Biochemist: The target is an Ecp2 effector protein domain-containing protein from Stachybotrys.

Target sequence: MRVSGLLAIVPLIAGVQSQGVGVGVKFEVSTNLEDCNAARPFVGWAGWYDDVDECNQLLDPVPNPRYGNAARATLVNPGWAVELFSELNCWGDSIYLDTPYACEATASGAVLHSWRLVRT

Starting minibinder: MIIYINLDKYDAEKVEKIMELFKDSPDVLIIILYKNKKGKKRSMFFSVDAKHLDDLTEETLKFIKSLL

Predicted complex (target, then binder):
Amino acid sequence: MRVSGLLAIVPLIAGVQSQGVGVGVKFEVSTNLEDCNAARPFVGWAGWYDDVDECNQLLDPVPNPRYGNAARATLVNPGWAVELFSELNCWGDSIYLDTPYACEATASGAVLHSWRLVRT
Amino acid sequence: MIIYINLDKYDAEKVEKIMELFKDSPDVLIIILYKNKKGKKRSMFFSVDAKHLDDLTEETLKFIKSLL
């Protein structure tokens, strides 16, 4: 039993590791598409499974214009994506991050103000 | 090097001061812990060198989650 318990623990440890992170997408925001493609972000976030569909405001200090219109994911677990929006409260023009290291920018150049983790 | 800063509340002025303080420190990754306007614990990641943002491992993310 102890030897078979140790063997079972190895598969269970692997299962726990797959559940224990709880991140669907890790992503970063850049001022524009050029900066994103050059890996020059200014801030990053993680979308946790527990907060799926919950809208998050990007850090947007009034009057601080530290905004960007481009973002990329750096980690994407299968079945997850992030939507980023040009307005607060997940409203307005949006971009969709479902592929790691693929930069997206709003078509209009509109600044991103909010985001949410979603299931695909 | 990873530095953890707990602000307790969302405070954009303090976040900007932190970013300014570390603007010339390319070997540092800053993890800022705060509560949003709804009182929920959140984190954000800052580095002037994007390699450190890319180097956030699953182990580090797991540790950050344990603080939230």

Structural biologist: All the structures and outcomes here are computed predictions rather than measurements.

Biochemist: What happens with E16A in the binder's first helix, plus R42Y and M44R in its third strand?

Structural biologist: Computed binding goes down sharply. In the starting design, Glu16 hydrogen-bonds to target Asn64, Arg42 pairs with target Asp51 and Glu54, and Met44 rests on target Val43, Trp45 and Leu59. A charge may suit that nonpolar patch poorly, but the variant cannot be placed reliably and the substitutions cannot be separated.

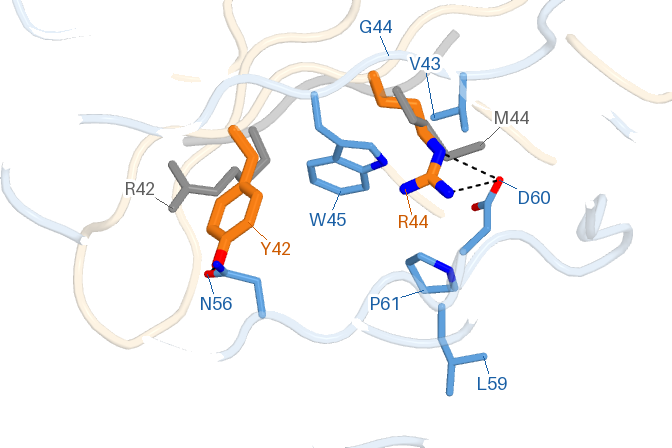
M44R and R42Y near target Val43, Trp45, Asn56 and Leu59, with old side chains gray, new ones orange and target residues blue. Throughout, dashed lines are the polar contacts of just the one model drawn; some don't hold up in repeat predictions, and the text doesn't count them.

Biochemist: And D54F in the second helix, with L61T in the third?

Structural biologist: The pair is predicted to weaken binding greatly, leaving no dependable model of the complex. Binder Asp54 loses the charge that pairs with target Arg72, while a small polar threonine may poorly replace Leu61 against target Val23, Lys26 and Trp48.

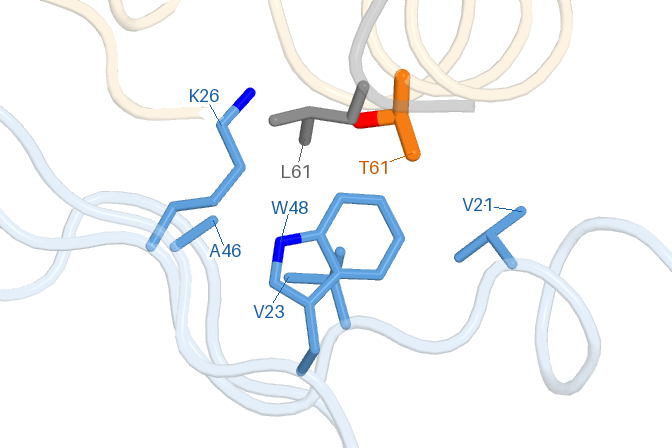
L61T beside target Val23, Lys26 and Trp48.

Biochemist: How about L61V, with E16V and the loop substitution L56F?

Structural biologist: Computed binding goes down, and the binder's position is uncertain. Valine is nonpolar but shorter than Leu61, and cannot copy Glu16's hydrogen bond. Phenylalanine adds bulk where Leu56 meets target Lys26. Any of these could matter.

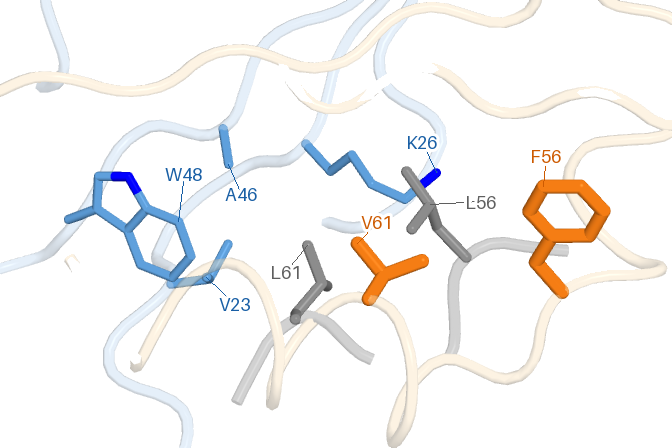
L61V and L56F, overlaid on the earlier design's pose, near target Val23, Lys26 and Trp48.

Biochemist: What about A12I in the first helix, with F45Q and F46K in the third strand?

Structural biologist: They are computed to be highly unfavorable. Binder Phe45 lies over target Gly44, Trp45 and Ala46, sharing a backbone hydrogen bond with Gly44; Phe46 and Ala12 make little contact. Losing the aromatic rings may undermine this strand, though no trustworthy arrangement emerges to confirm it.

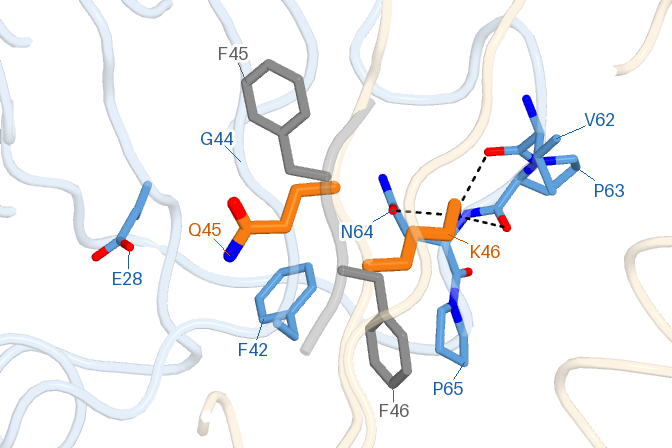
F45Q and F46K near target Glu28, Phe42 and Gly44.

Biochemist: What does K40R, also in that strand, do alone?

Structural biologist: It is predicted to be harmful. Binder Lys40 forms salt bridges with target Asp51 and Glu54. Arginine keeps the charge, and with its placement unresolved, the contacts don't explain the drop.

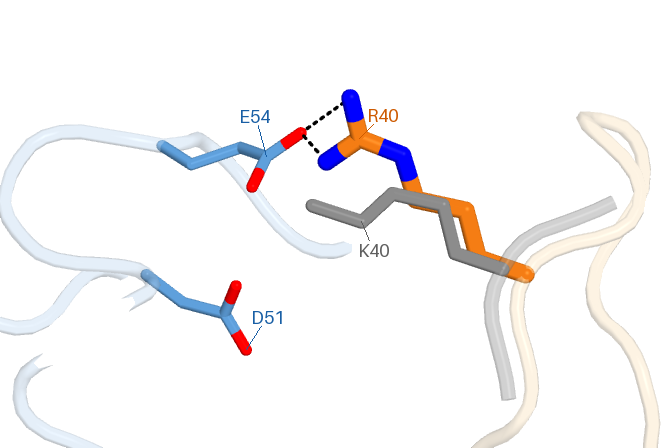
K40R beside target Asp51 and Glu54.

Biochemist: And K40R together with D54E?

Structural biologist: Computed binding falls a long way, again without a reliable structure. Binder Asp54 sits near both Arg72 and the like-charged Glu28 of the target, so a longer acid might upset that balance.

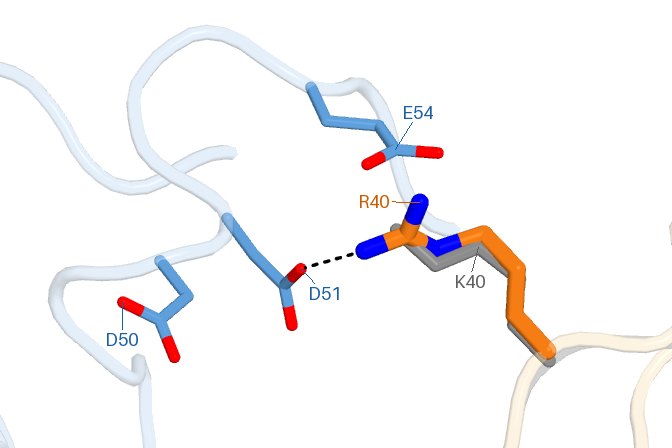
K40R near target Asp50, Asp51 and Glu54.

Biochemist: What about M19Y in the first helix?

Structural biologist: This substitution is predicted to weaken binding severely. Flexible Met19 fits against target Val43 and Arg66. A rigid ring may fit less easily, although the model cannot say where this variant sits.

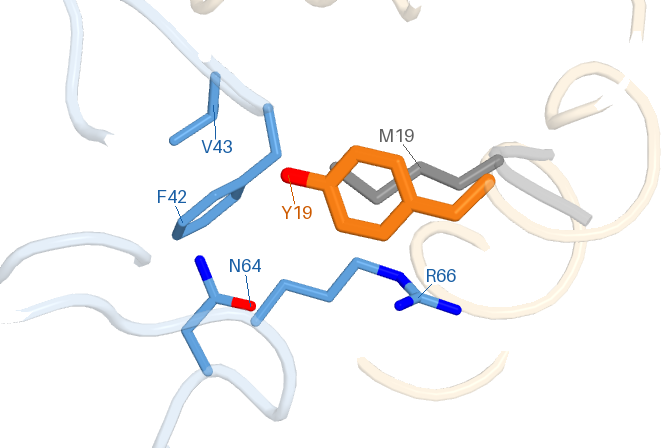
M19Y near target Val43, Asn64 and Arg66.

Biochemist: Next come N36D in the second strand, and R42Q and F45Y in the third.

Structural biologist: Computed binding goes up, and this variant replaces the starting design as the running best. Binder Tyr45 keeps the backbone bond to target Gly44, now also lying against Lys26 and Glu28 and hydrogen-bonding to Phe27's backbone. Binder Gln42 gives up arginine's salt bridges but retains the bond to target Asn56, while position 36 still has no lasting contact. Tyrosine's hydroxyl is a plausible contributor, but its effect is not isolated.

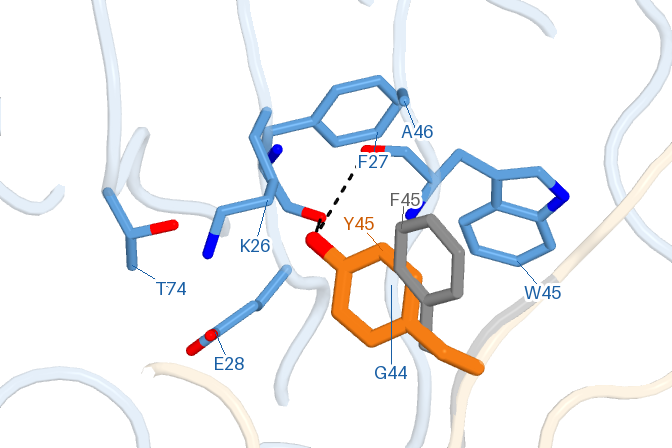
F45Y among target Lys26, Phe27, Glu28, Gly44 and Trp45.

Biochemist: What does S43I in the same strand do to that design?

Structural biologist: It is predicted to strengthen binding, and is carried forward. Serine only grazes target Trp45 and Trp48; isoleucine lightly brushes these plus Gly44 and Ala46. Elsewhere, binder Ser47 gains a backbone bond with target Phe42, and binder Lys40 trades its Asp51 salt bridge for a bond to Asn56. Isoleucine favors strands and suits nonpolar surroundings, so it may help seat the whole strand.

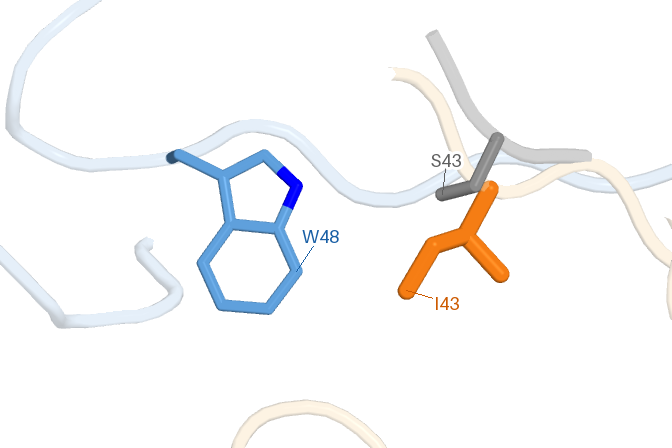
S43I beside target Trp48.

Biochemist: How does E16A fare with K62I in the third helix?

Structural biologist: The combination is computed to be unfavorable. Binder Glu16 skims the target loop from Pro61 to Asn64, whereas alanine settles against Pro61. Binder Lys62 leans on target Val21, while isoleucine only grazes Gly22 and Trp48. These small shifts give no clear cause.

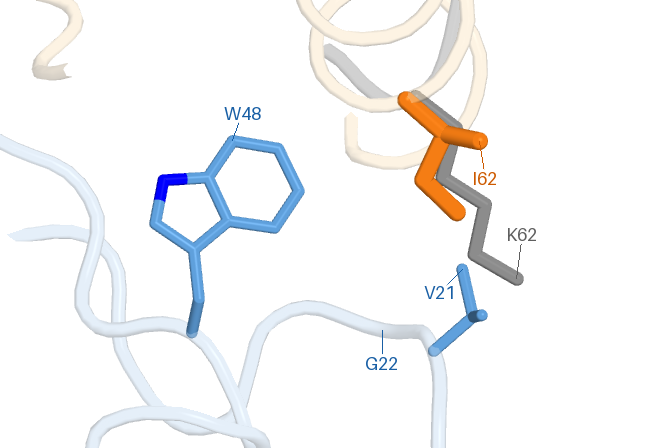
K62I near target Val21, Gly22 and Trp48.

Biochemist: And K62I paired with K40R?

Structural biologist: That is predicted to be harmless, but brings no gain, so the running best stays. Binder Ile62 touches target Val21 as lysine does. Binder Arg40 keeps the bond to target Asn56 and swaps contact with Asp51 for a bond to Cys55's backbone. Arginine's effect here seems to depend on the surrounding design.

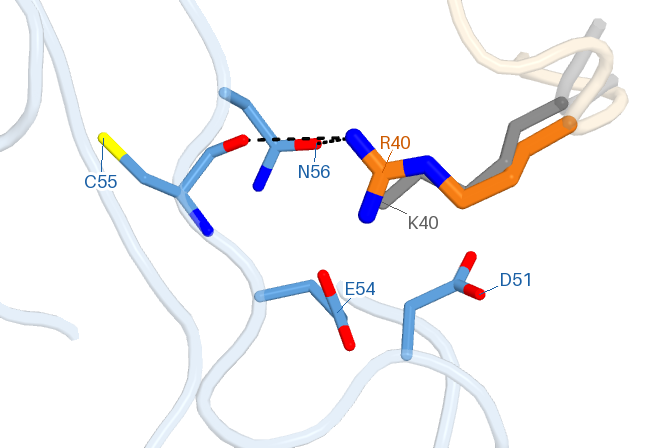
K40R near target Asp51, Glu54, Cys55 and Asn56.

Biochemist: What about E16A by itself?

Structural biologist: Computed binding goes down. Glutamate's light touch on the target's Pro61 to Asn64 loop gives way to no lasting contact. Its reach or charge may matter more than it appears, and E16A could account for the decline when paired with K62I.

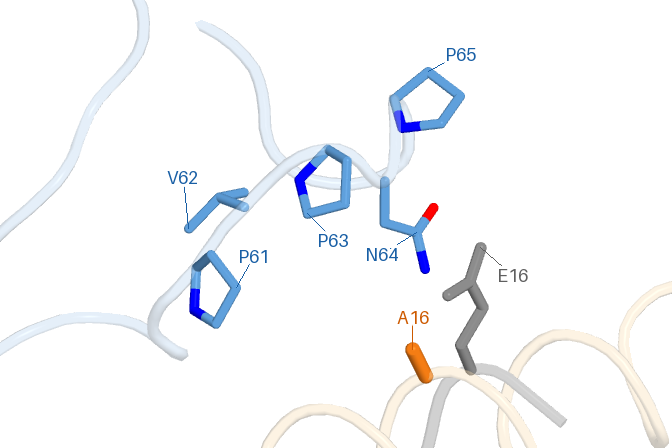
E16A beside the target loop from Pro61 to Pro65.

Biochemist: What follows from A12G, with A50P in the second helix?

Structural biologist: Together they are predicted to weaken binding. Binder Gly12 loosens alanine's contact with target Pro61. Position 50 shifts from target Phe42 to Ala39, and binder Tyr45 and Ser47 also leave Phe42. Proline lacks a backbone hydrogen donor and might distort its helix, but neither substitution is isolated.

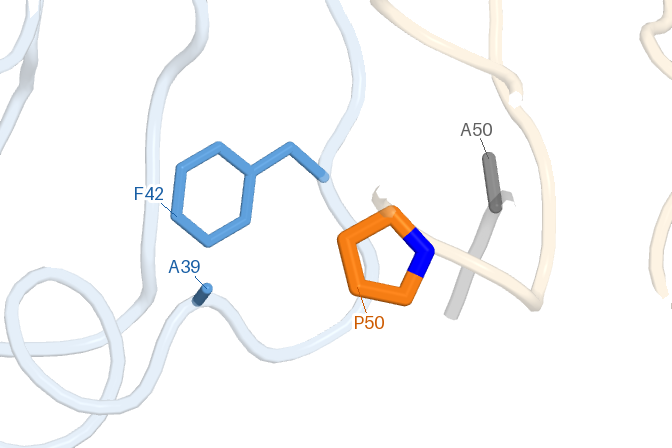
A50P near target Ala39 and Phe42.

Biochemist: And A12I, V15P and M19Y, all in the first helix?

Structural biologist: This set is predicted to be harmful. Binder Ile12 loses alanine's contact with target Pro61, Tyr19 loses methionine's slight touch on Val43, and Pro15 merely brushes Leu59, where valine has no steady partner. Proline may disturb the helix, and tyrosine already fares badly alone in the starting design.

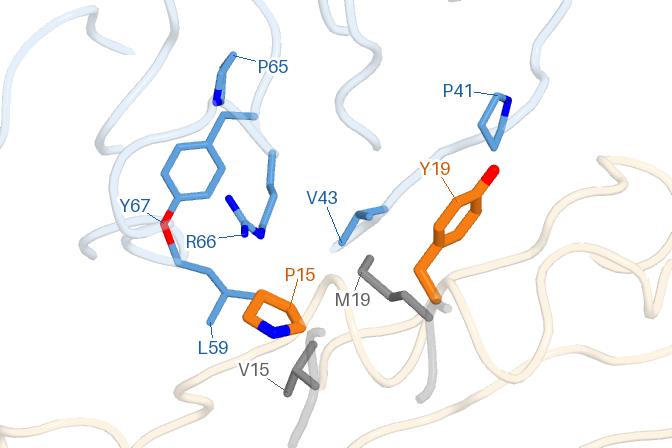
M19Y and V15P near target Val43, Leu59 and Arg66.

Biochemist: What about Y45F, with S47Q in the following loop?

Structural biologist: Computed binding drops steeply. Binder Phe45 holds on to target Gly44 and Trp45, but loses tyrosine's bond to Phe27 and its contacts with Lys26, Glu28 and Phe42. Binder Gln47 lacks serine's backbone bond to target Phe42. This supports a role for the hydroxyl, though S47Q may share the blame.

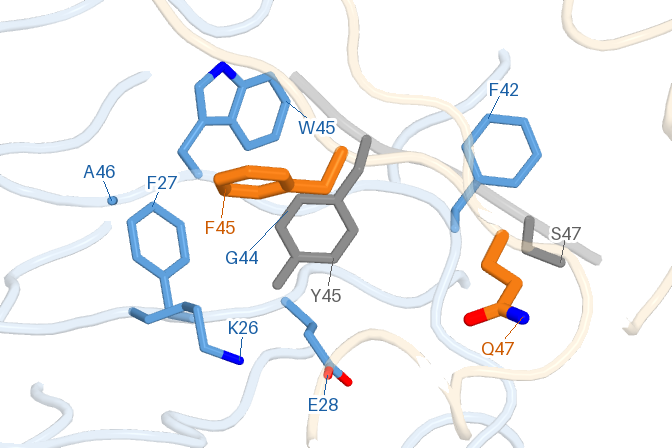
Y45F and S47Q near target Lys26, Phe27, Glu28, Phe42 and Gly44.

Biochemist: How does A12G do with S66K in the third helix?

Structural biologist: The pair is computed to be favorable and becomes the running best. Binder Gly12 exchanges alanine's contact with target Pro61 for a backbone hydrogen bond with Val62, perhaps because glycine allows a closer approach. Position 66 has no steady partner before or after. Target Lys26 gains bonds to binder Tyr45, Leu53 and Asp54. Tyr45 and Ser47 leave target Phe42 here too, so those contacts seem dispensable. Neither substitution can take sole credit.

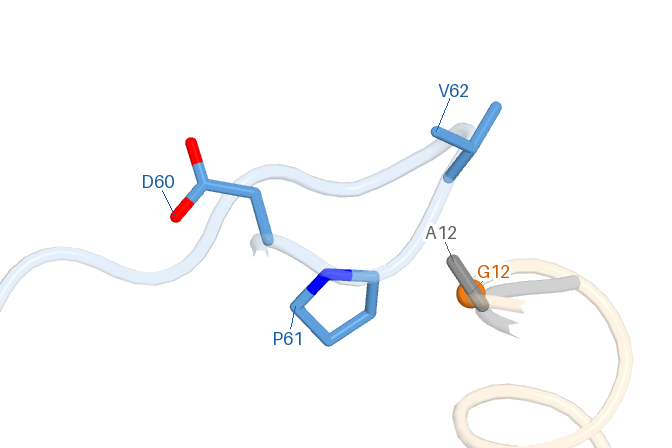
A12G beside target Asp60, Pro61 and Val62.

Biochemist: What about Y10K in the loop before the first helix, with I43Y and Y45T?

Structural biologist: They are predicted to weaken binding greatly, with no credible placement on the target. Binder Tyr10 rests on target Leu59 and bonds to its backbone, and Ile43 sits against target Trp48. Threonine at 45 has a hydroxyl, but probably lacks the reach to bond with target Lys26, Phe27 and Glu28 as tyrosine does. All three sites could contribute.

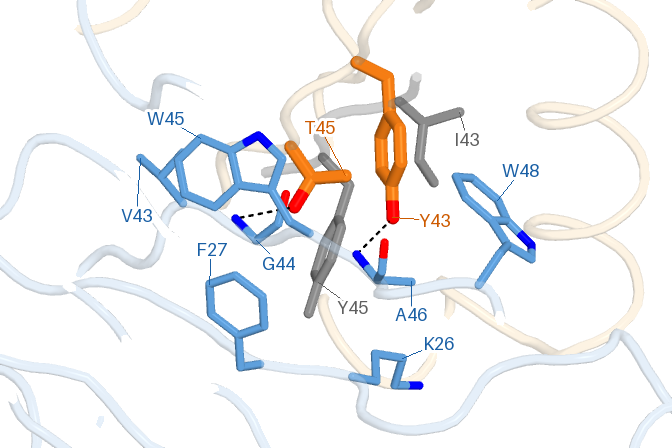
Y45T and I43Y near target Lys26, Phe27, Gly44 and Trp48.

Biochemist: Which design comes out best overall?

Structural biologist: The one carrying A12G, N36D, R42Q, S43I, F45Y and S66K. Its interface is confidently modelled, and its predicted binding is far stronger than the starting design's.

Final sequence: MIIYINLDKYDGEKVEKIMELFKDSPDVLIIILYKDKKGKKQIMYFSVDAKHLDDLTEETLKFIKKLL

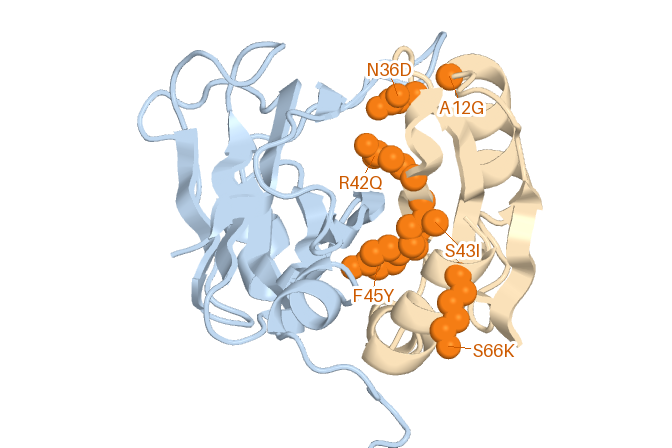
The final complex, with the target pale blue, the binder pale orange and side chains that differ from the start as orange spheres.

Biochemist: So what does this target want from a binder?

Structural biologist: The predictions favor a binder strand bonded to the backbone of target Gly44. Tyrosine at binder position 45 supplies a ring over Gly44 and Trp45, and a hydroxyl reaching toward Lys26, Phe27 and Glu28. Nonpolar Ile43, Met44 and Phe46 cover the target's Val43, Trp45 and Trp48, helped by binder Met19 on Val43 and Leu61 on Val23 and Ala46.

Around that core, they favor hydrogen-bonding side chains at binder positions 40 and 42 facing target Asn56, and Asp54 near target Lys26. Along the target loop from Leu59 to Arg66, they favor binder Tyr10, Glu16 and, at least alongside Lys66, glycine at 12.

The clearest things to avoid are alanine at 16 and tyrosine at 19, each computed to be unfavorable alone; arginine at 40 offers no predicted gain. On evidence from combined substitutions only, the predictions also discourage replacing Tyr45, shrinking Leu61, charging positions 44 or 46, and putting proline in the helices.